# Nanobody recognition of a HIT domain protein from Parvularcula

The target is a HIT domain-containing protein from the bacterium Parvularcula. The site considered here consists of two alanine-rich helical stretches and nearby loops, and the binder is a nanobody (VHH).

Target sequence: MTDLSDWQLDARLAAEAKSAAELELCRILLRDEHRFPWVVLVPRRANLSESFDLNDPDRALLWGEVDAVAAALKAVTGAAKINIAAFGNMVPQLHIHIVARSPEDPAWPGSAVGWATPEPYSSAPSFWADLLACLNLSER

Starting nanobody: DVQLQASGGGSVQAGGSLRLSCVASQNNINFKAMGWYRQVPGSQRERVALIVGSNTRYAGSVEGRFTISRDNAKNSIYLQMNNLKPEDSAVYYCRAFKKRLYWGQGTQVTVSS

Computed backbone of the complex, before any changes:
């Protein structure tokens, strides 16, 4: 019997997002933190806490989407580096941070993840619209 | 593999104009994002212009003077540079994105006062 349970985004990840869009596998979340261009990819599969819990096709799709989003984010922001990280100690639902970094950002050279309490955007950042156009996506 | 060839650099007096071109080596590549960057010795490359879909973005220092455009039929992007200033002197690079990033080789722009 195939499991028919729907995937659901963890409420804590949803609360931290200003906007969202959907790839084939992942939902992309715009992290509501104006000091860093920061997105979060959440694969839309139930009961995942680790990337190795995905079957082989979905695991390949996950990292393909992570790489495509990371390269597009670098292209549209002009960032010096991209950071990619997974942290699940507080929110166990599998999610991948993709953060554009520069030597001028306030957390350099440390991690932006966990660095400070988020400071929300006052208006939609232009990099988000550019990223979605680059990936041929629309807001959810 | 895709290669980008930038050209059109040269020397010009302040107030002059130049048009840079960047041509992709493979036919019929539909890049999703394209841009121009510039670099002076000892500094990082800075983005001068970006085109994504129908949207264009410019560095504040060049807005109103530079125009990015593309010709998809020729696999080319252009940078029209008007009212050039000595501080615009740099090596200019094109960059394009489709699934990954591609860089062109630089073309020198020198603006004399």
């Amino acid at each position: 019997m195939t499991d028919l349970s729907d995937w659901q985004l963890d409420a804590r990840l949803a609360a931290e997002a200003k906007s969202a869009a959907e790839l084939e596998l992942c939902r992309i979340l715009l992290r509501d933190e104006h000091r860093f261009p920061w997105v979060v990819l959440v694969p839309r599969r139930a009961n995942l806490s680790e990337s190795f819990d995905l079957n082989d096709p979905d695991r390949a799709l996950l990292w393909g989407e992570v790489d495509a989003v990371a390269a597009a984010l670098k292209a549209v922001t002009g960032a010096a580096k991209i950071n990619i990280a997974a942290f699940g100690n507080m929110v166990p639902q599998l999610h991948i941070h993709i953060v554009a970094r520069s030597p001028e950002d306030p957390a350099w050279p440390g991690s932006a993840v966990g660095w400070a309490t988020p400071e929300p955007y006052s208006s939609a950042p232009s990099f988000w619209a550019d990223l979605l156009a680059c990936l041929n996506l629309s807001e959810r | 593999d895709v290669q980008l060839q930038a050209s059109g650099g040269g020397s010009v007096q302040a107030g002059g104009s130049l048009r840079l071109s960047c041509v992709a080596s493979q036919n019929n590549i539909n890049f999703k994002a394209m841009g121009w960057y510039r670099q002076v010795p000892g500094s990082q490359r800075e983005r001068v212009a970006l085109i994504v879909g129908s949207n264009t973005r410019y560095a504040g220092s060049v807005e109103g003077r530079f125009t990015i455009s593309r010709d998809n039929a020729k696999n080319s992007i252009y940078l029209q540079m008007n009212n050039l200033k000595p501080e615009d002197s740099a090596v200019y690079y094109c960059r394009a994105f489709k699934k990954r990033l591609y860089w062109g080789q630089g073309t020198q722009v020198t603006v004399s006062s």

Residues are numbered sequentially along each chain, not by an antibody scheme. One helical stretch of the target runs from Ala71 to Thr77 and includes Lys74, while the other runs from Ser126 to Cys134 and includes Asp130.

All structures and outcomes here are computed rather than measured, with each effect judged by comparing predicted interfaces. Each candidate is made from the best design so far, called the parent, and is compared with it.

## CDR2 and CDR3 across the two helices

Arg57→Ile + Phe97→Tyr comes out behind the starting design in the prediction. In the parent, Arg57 of CDR2 forms a salt bridge with target Asp130, and Phe97 of CDR3 lies against target Ala71, Ala72, Ala75 and Cys134. The model cannot place the candidate reliably, so its contacts are unknown. Isoleucine cannot pair with a carboxylate, which offers one explanation, but this comparison does not separate the two mutations. Neither is kept.

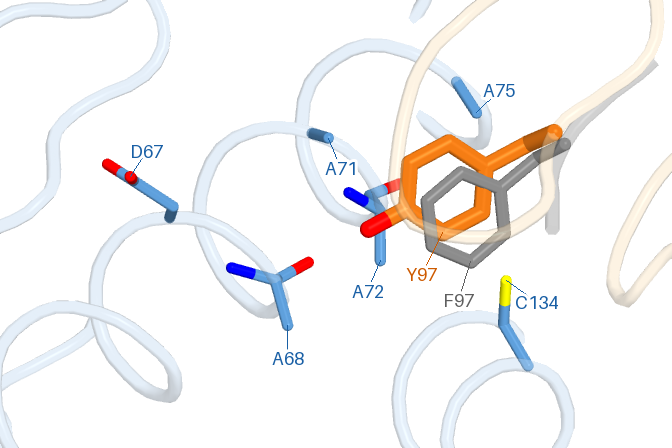
Phe97→Tyr is overlaid on the parent's pose, with the old side chain in gray, the new one in orange, and target residues including Ala71, Ala72, Ala75 and Cys134 in blue. These views use one predicted model apiece and draw its polar contacts as dashes; some don't hold up in repeat predictions, and the text doesn't count them.

With Leu50→Met + Arg100→Leu, the nanobody is less likely to bind, by the model. The parent's Leu50 rests on target Val76, whereas its Arg100 only grazes target Ala71. The candidate trades a branched hydrophobic side chain for a more flexible one and removes a charge from CDR3. No dependable complex emerges to show which change matters, and the parent stands.

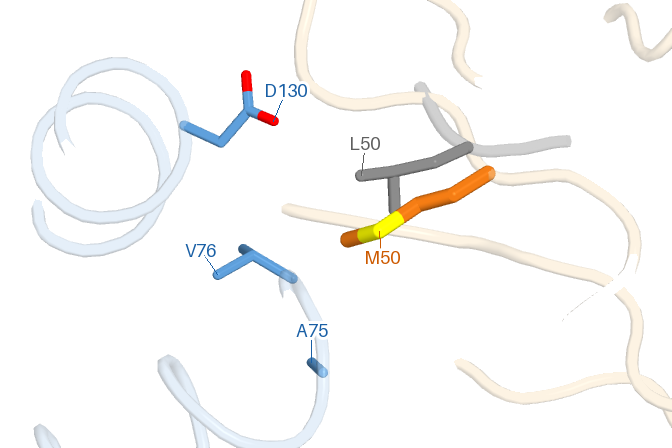
Leu50→Met is shown beside target Ala75, Val76 and Asp130.

The combination Ala33→Gly + Val52→Ala + Arg95→Leu + Phe97→Leu falls behind in the prediction and is set aside. In the parent, Ala33 just reaches target Cys134, Val52 sits against target Asp130, Ala133 and Cys134, and Arg95 hydrogen-bonds to the backbone of target Lys74 and Ala75. These side chains all shrink, as does Phe97 on the target's alanine patch, and leucine cannot replace the arginine's hydrogen bonds. The candidate's placement is uncertain, and no single mutation can be blamed.

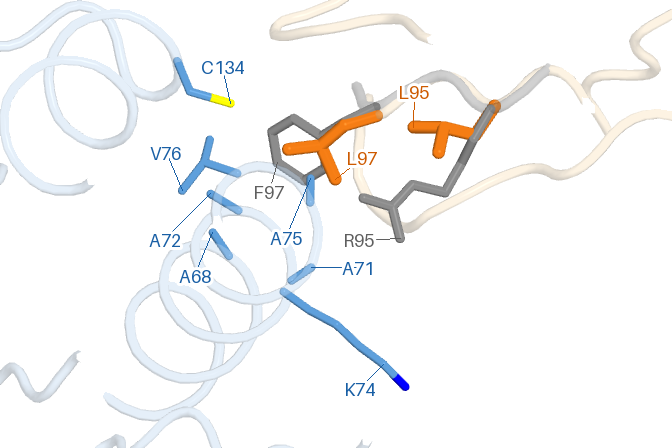
Phe97→Leu and Arg95→Leu are overlaid on the parent's pose near target Ala71, Ala72, Lys74, Ala75 and Cys134.

## CDR3 around target Lys74 and the neighboring loops

Leu101→Asp makes binding less likely, by the model, and is not retained. The binder's leucine lies against target Lys74 and Ala75, and with aspartate there the model finds no convincing arrangement. An acid beside a lysine may look attractive, but much of a lysine side chain is hydrocarbon. Position 101 probably serves to cover that nonpolar stem and the adjacent alanine.

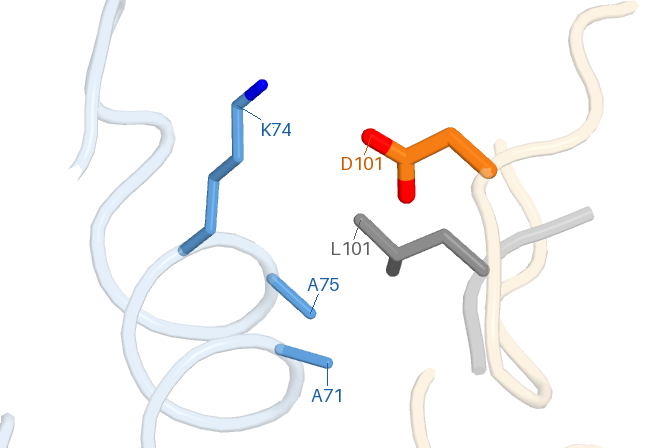
Leu101→Asp is shown with target Ala71, Lys74 and Ala75.

Arg95→Asp comes out far ahead in the prediction and gives the new parent. The binder's arginine donates hydrogen bonds to the backbone of target Lys74 and Ala75, while the aspartate has no lasting contact with the target, so direct contacts do not explain the gain. Charge may be involved. CDR3 also carries Lys98, Lys99 and Arg100, and an acid at position 95 could ease the approach of this basic loop to target Lys74.

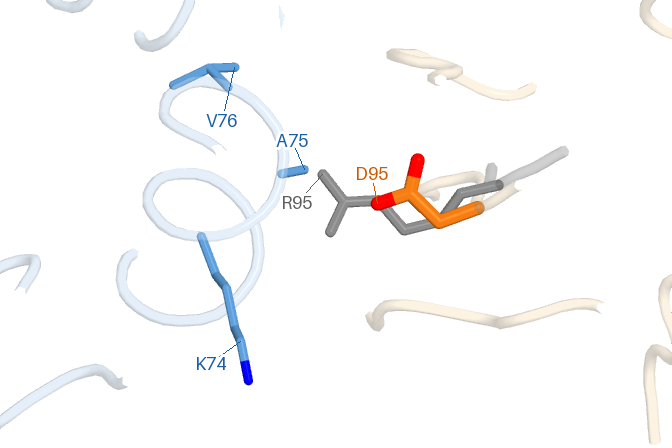
Arg95→Asp is shown near target Lys74, Ala75 and Val76.

Adding Gly53→Lys + Phe97→Tyr makes the nanobody more likely to bind, by the model, and both mutations are carried forward. Where the binder's glycine has no steady partner, Lys53 leans on target Ala133 and hydrogen-bonds to target Asn136. Tyr97 preserves the ring's contacts with target Ala71, Ala72, Ala75 and Cys134 and adds a hydrogen bond to the backbone of target Ala68. Binder Val52 also gains packing against target Ala133 and Cys134. Either mutation could supply the benefit, but tyrosine is evidently acceptable here, which casts suspicion on Arg57→Ile in the first candidate.

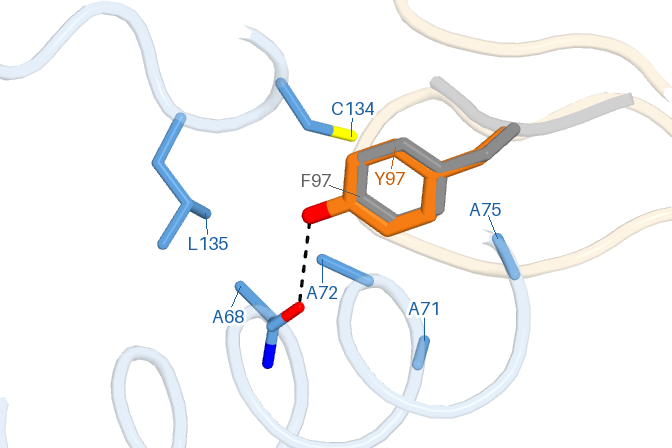
Phe97→Tyr is shown among target Ala68, Ala71, Ala72, Ala75, Cys134 and Leu135.

The reversion Asp95→Arg lands far behind in the prediction, so Asp95 stays. Arginine recovers its hydrogen bonds to the backbone of target Lys74 and Ala75, while the binder's framework residue Arg47 loses one to the backbone of Ala75. The preference for aspartate thus holds in two backgrounds. A side chain can form hydrogen bonds and still carry a net cost, perhaps through charge repulsion or by displacing a neighbor.

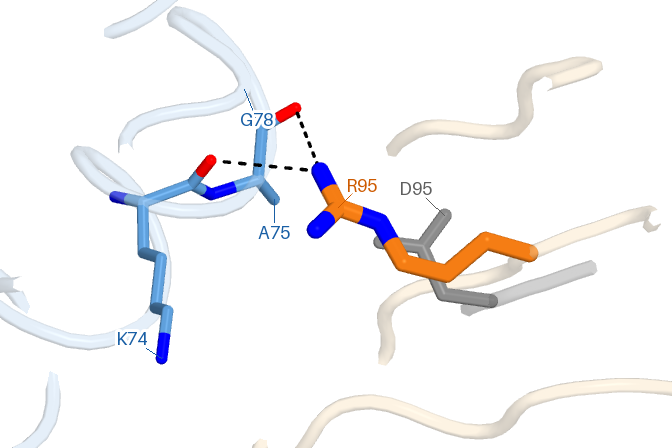
Asp95→Arg is shown with target Lys74, Ala75 and Gly78.

A candidate bearing Lys32→Phe + Ala33→Leu + Lys53→Met + Asp95→Ile is far less likely to bind, by the model, and is dropped. In the parent, Lys32 lies against target Cys134 and Ala33 brushes it, so bulkier replacements might crowd this spot. Methionine cannot reproduce the hydrogen bond from Lys53 to target Asn136, and isoleucine removes the favored acid at position 95. Without a trustworthy complex, these possible causes cannot be told apart.

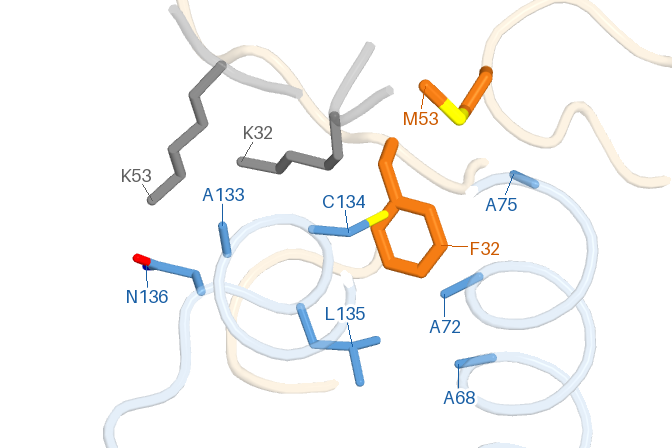
Lys32→Phe and Lys53→Met are shown with target residues including Ala133, Cys134, Leu135 and Asn136.

## Nonpolar surfaces and their margins

Arg100→Ile + Leu101→Gln trails the parent in the prediction and is not adopted. Neither new side chain stays in contact with the target, so the light touch of Arg100 on target Ala71 and the packing of Leu101 on target Lys74 and Ala75 both disappear. Binder Tyr97 also loses its hydrogen bond to target Ala68, although binder Arg57 gains contact with target Ser126. Given the result for Leu101→Asp, loss of the leucine is a plausible cause.

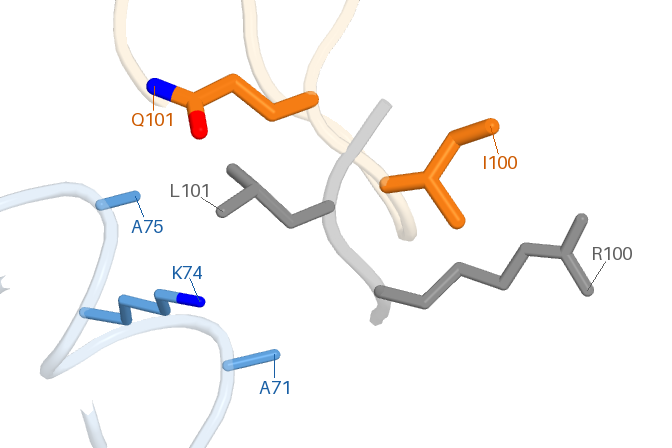
Leu101→Gln and Arg100→Ile are shown beside target Ala71, Lys74 and Ala75.

By the model, Val52→Gly leaves the nanobody far less likely to bind, and the valine is retained. In the parent it fits against target Asp130, Ala133 and Cys134, whereas the glycine candidate has no well-defined position on the target. Removing the side chain probably leaves a gap against the helix, and glycine's backbone freedom may also loosen CDR2.

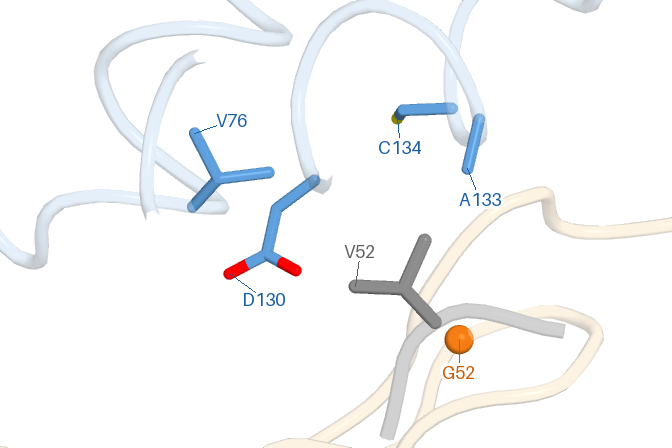
Val52→Gly is overlaid on the parent's pose with target Val76, Asp130, Ala133 and Cys134.

The pair Lys99→Trp + Leu101→Tyr comes out far behind in the prediction and is discarded. The parent's Lys99 only skims target Asp67, Ala68 and Ala71, while Leu101 covers target Lys74 and Ala75. The model does not settle on a complex for this candidate. The large aromatic groups may fit poorly against the helix, and a weak attraction between Lys99 and target Asp67 may also be lost.

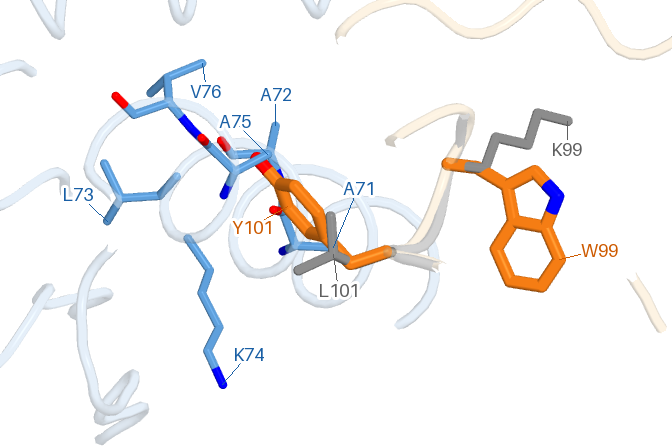
Lys99→Trp and Leu101→Tyr are overlaid on the parent's pose along target residues Ala71 to Val76.

Thr56→Leu comes out about level with the parent in the prediction. Neither side chain makes a persistent contact with the target, which suggests that this CDR2 position has some freedom. The parent remains unchanged.

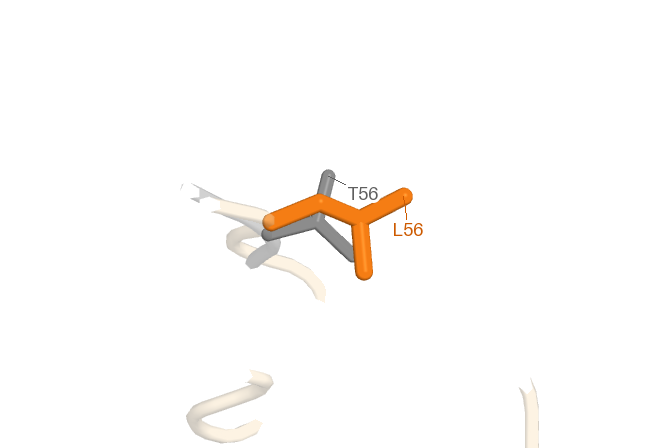
Thr56→Leu is shown with no target residue close enough to be drawn.

## The Asp130 helix and the adjoining alanine patch

With Lys32→Phe + Arg57→Ser, binding becomes far less likely, by the model, and the parent is kept. Binder Lys32 ordinarily rests on target Cys134, and Arg57 both lies against target Asp130 and forms a salt bridge with it. Serine is short and uncharged, so it cannot maintain that pairing. However, the candidate cannot be placed with confidence, and Lys32→Phe also appears in an earlier unfavorable combination, so either mutation may contribute.

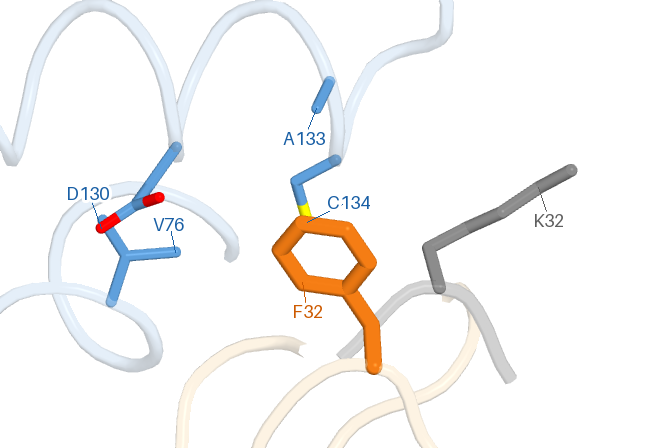
Lys32→Phe is shown near target Val76, Asp130, Ala133 and Cys134.

Thr56→Leu + Tyr97→Leu + Lys98→Asp + Arg100→Lys moves ahead in the prediction, and all four mutations enter the parent. Leu97 still covers target Ala71, Ala72 and Ala75, but gives up the tyrosine's contact with Cys134 and its hydrogen bond to Ala68. The new residues at 56, 98 and 100 have no steady target partners. Elsewhere, binder Lys53 gains a hydrogen bond to the backbone of target Ala133 and binder Asn55 gains one to target Asp130, while binder Arg47 loses its bond to target Ala75.

The gain may reflect closer engagement of CDR2, or a less positive CDR3, as proposed for Asp95. No individual mutation can be credited, and Thr56→Leu alone is about neutral.

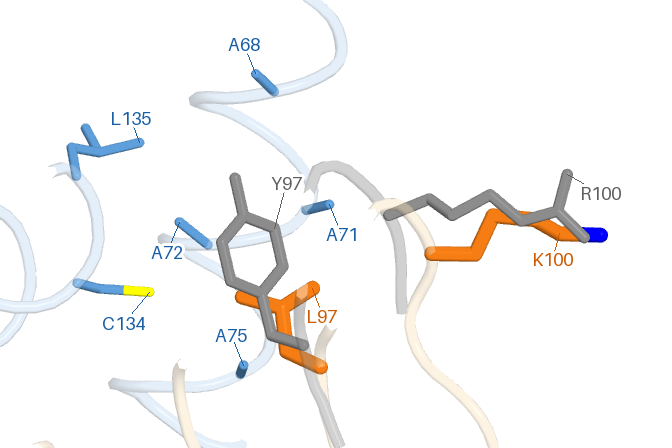
Tyr97→Leu and Arg100→Lys are shown with target residues including Ala68, Ala71, Ala72, Ala75 and Cys134.

Arg57→Asn puts the candidate far behind in the prediction, so arginine stays. Asparagine still reaches target Asp130, but a hydrogen bond from a neutral amide replaces the salt bridge. The bonds from binder Lys53 to target Ala133 and from binder Asn55 to target Asp130 vanish too. Binder Arg47 regains its bond to the backbone of target Ala75 and touches target Thr77, without making up the difference. This single mutation suggests that the charged pair also holds the rest of CDR2 in position.

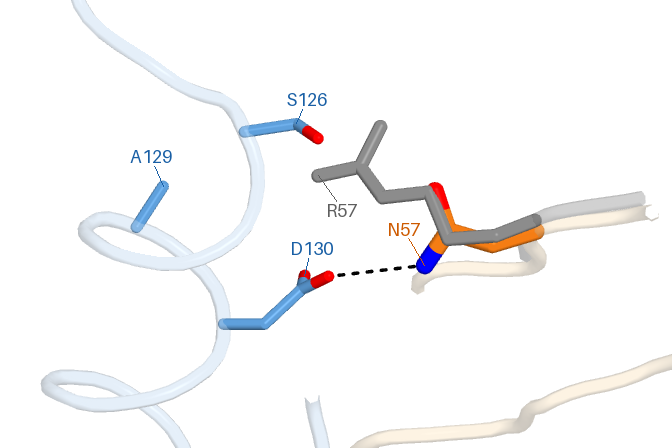
Arg57→Asn is shown with target Ser126, Ala129 and Asp130.

## The interface as a whole

The best design carries Gly53→Lys + Thr56→Leu + Arg95→Asp + Phe97→Leu + Lys98→Asp + Arg100→Lys. It comes out far ahead of the starting nanobody in the prediction, and its interface is modelled with confidence.

Final nanobody: DVQLQASGGGSVQAGGSLRLSCVASQNNINFKAMGWYRQVPGSQRERVALIVKSNLRYAGSVEGRFTISRDNAKNSIYLQMNNLKPEDSAVYYCDALDKKLYWGQGTQVTVSS

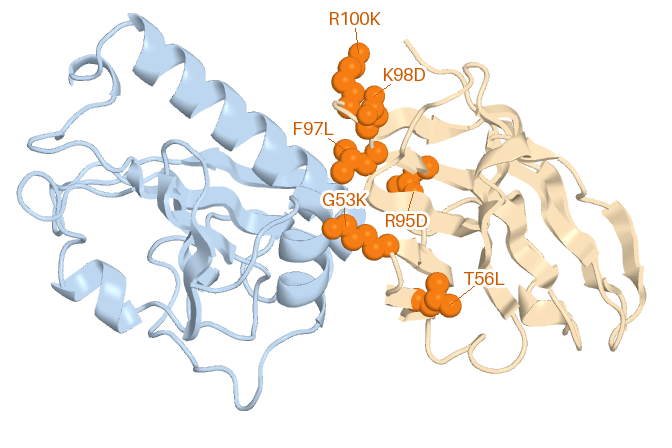
The final complex is shown with the target in pale blue, the binder in pale orange, and side chains that differ from the start as orange spheres.

Along the target's Asp130 helix, the predictions favor a binder with arginine at 57 for the salt bridge and a compact hydrophobic side chain, valine, at 52. Around these, binder Lys53 hydrogen-bonds to target Ala133 and Asn136, Asn55 bonds to target Asp130, and Lys32 covers target Cys134.

On the other helix, they favor nonpolar cover: leucine or an aromatic ring at binder position 97 over the alanines, and leucine at 101 against target Lys74 and Ala75. Binder Leu50 and Arg47 meet target Val76, while framework Tyr37 and Gln44 rest on target Gly78 and Pro103, respectively. At binder position 95, aspartate is strongly preferred to arginine despite having no steady target contact.

The predictions disfavor removing the charge at 57, stripping the side chain from 52, restoring arginine at 95, and making 101 polar. Aromatic replacements at 32, 99 and 101 also fare poorly, although that evidence comes only from combined mutations.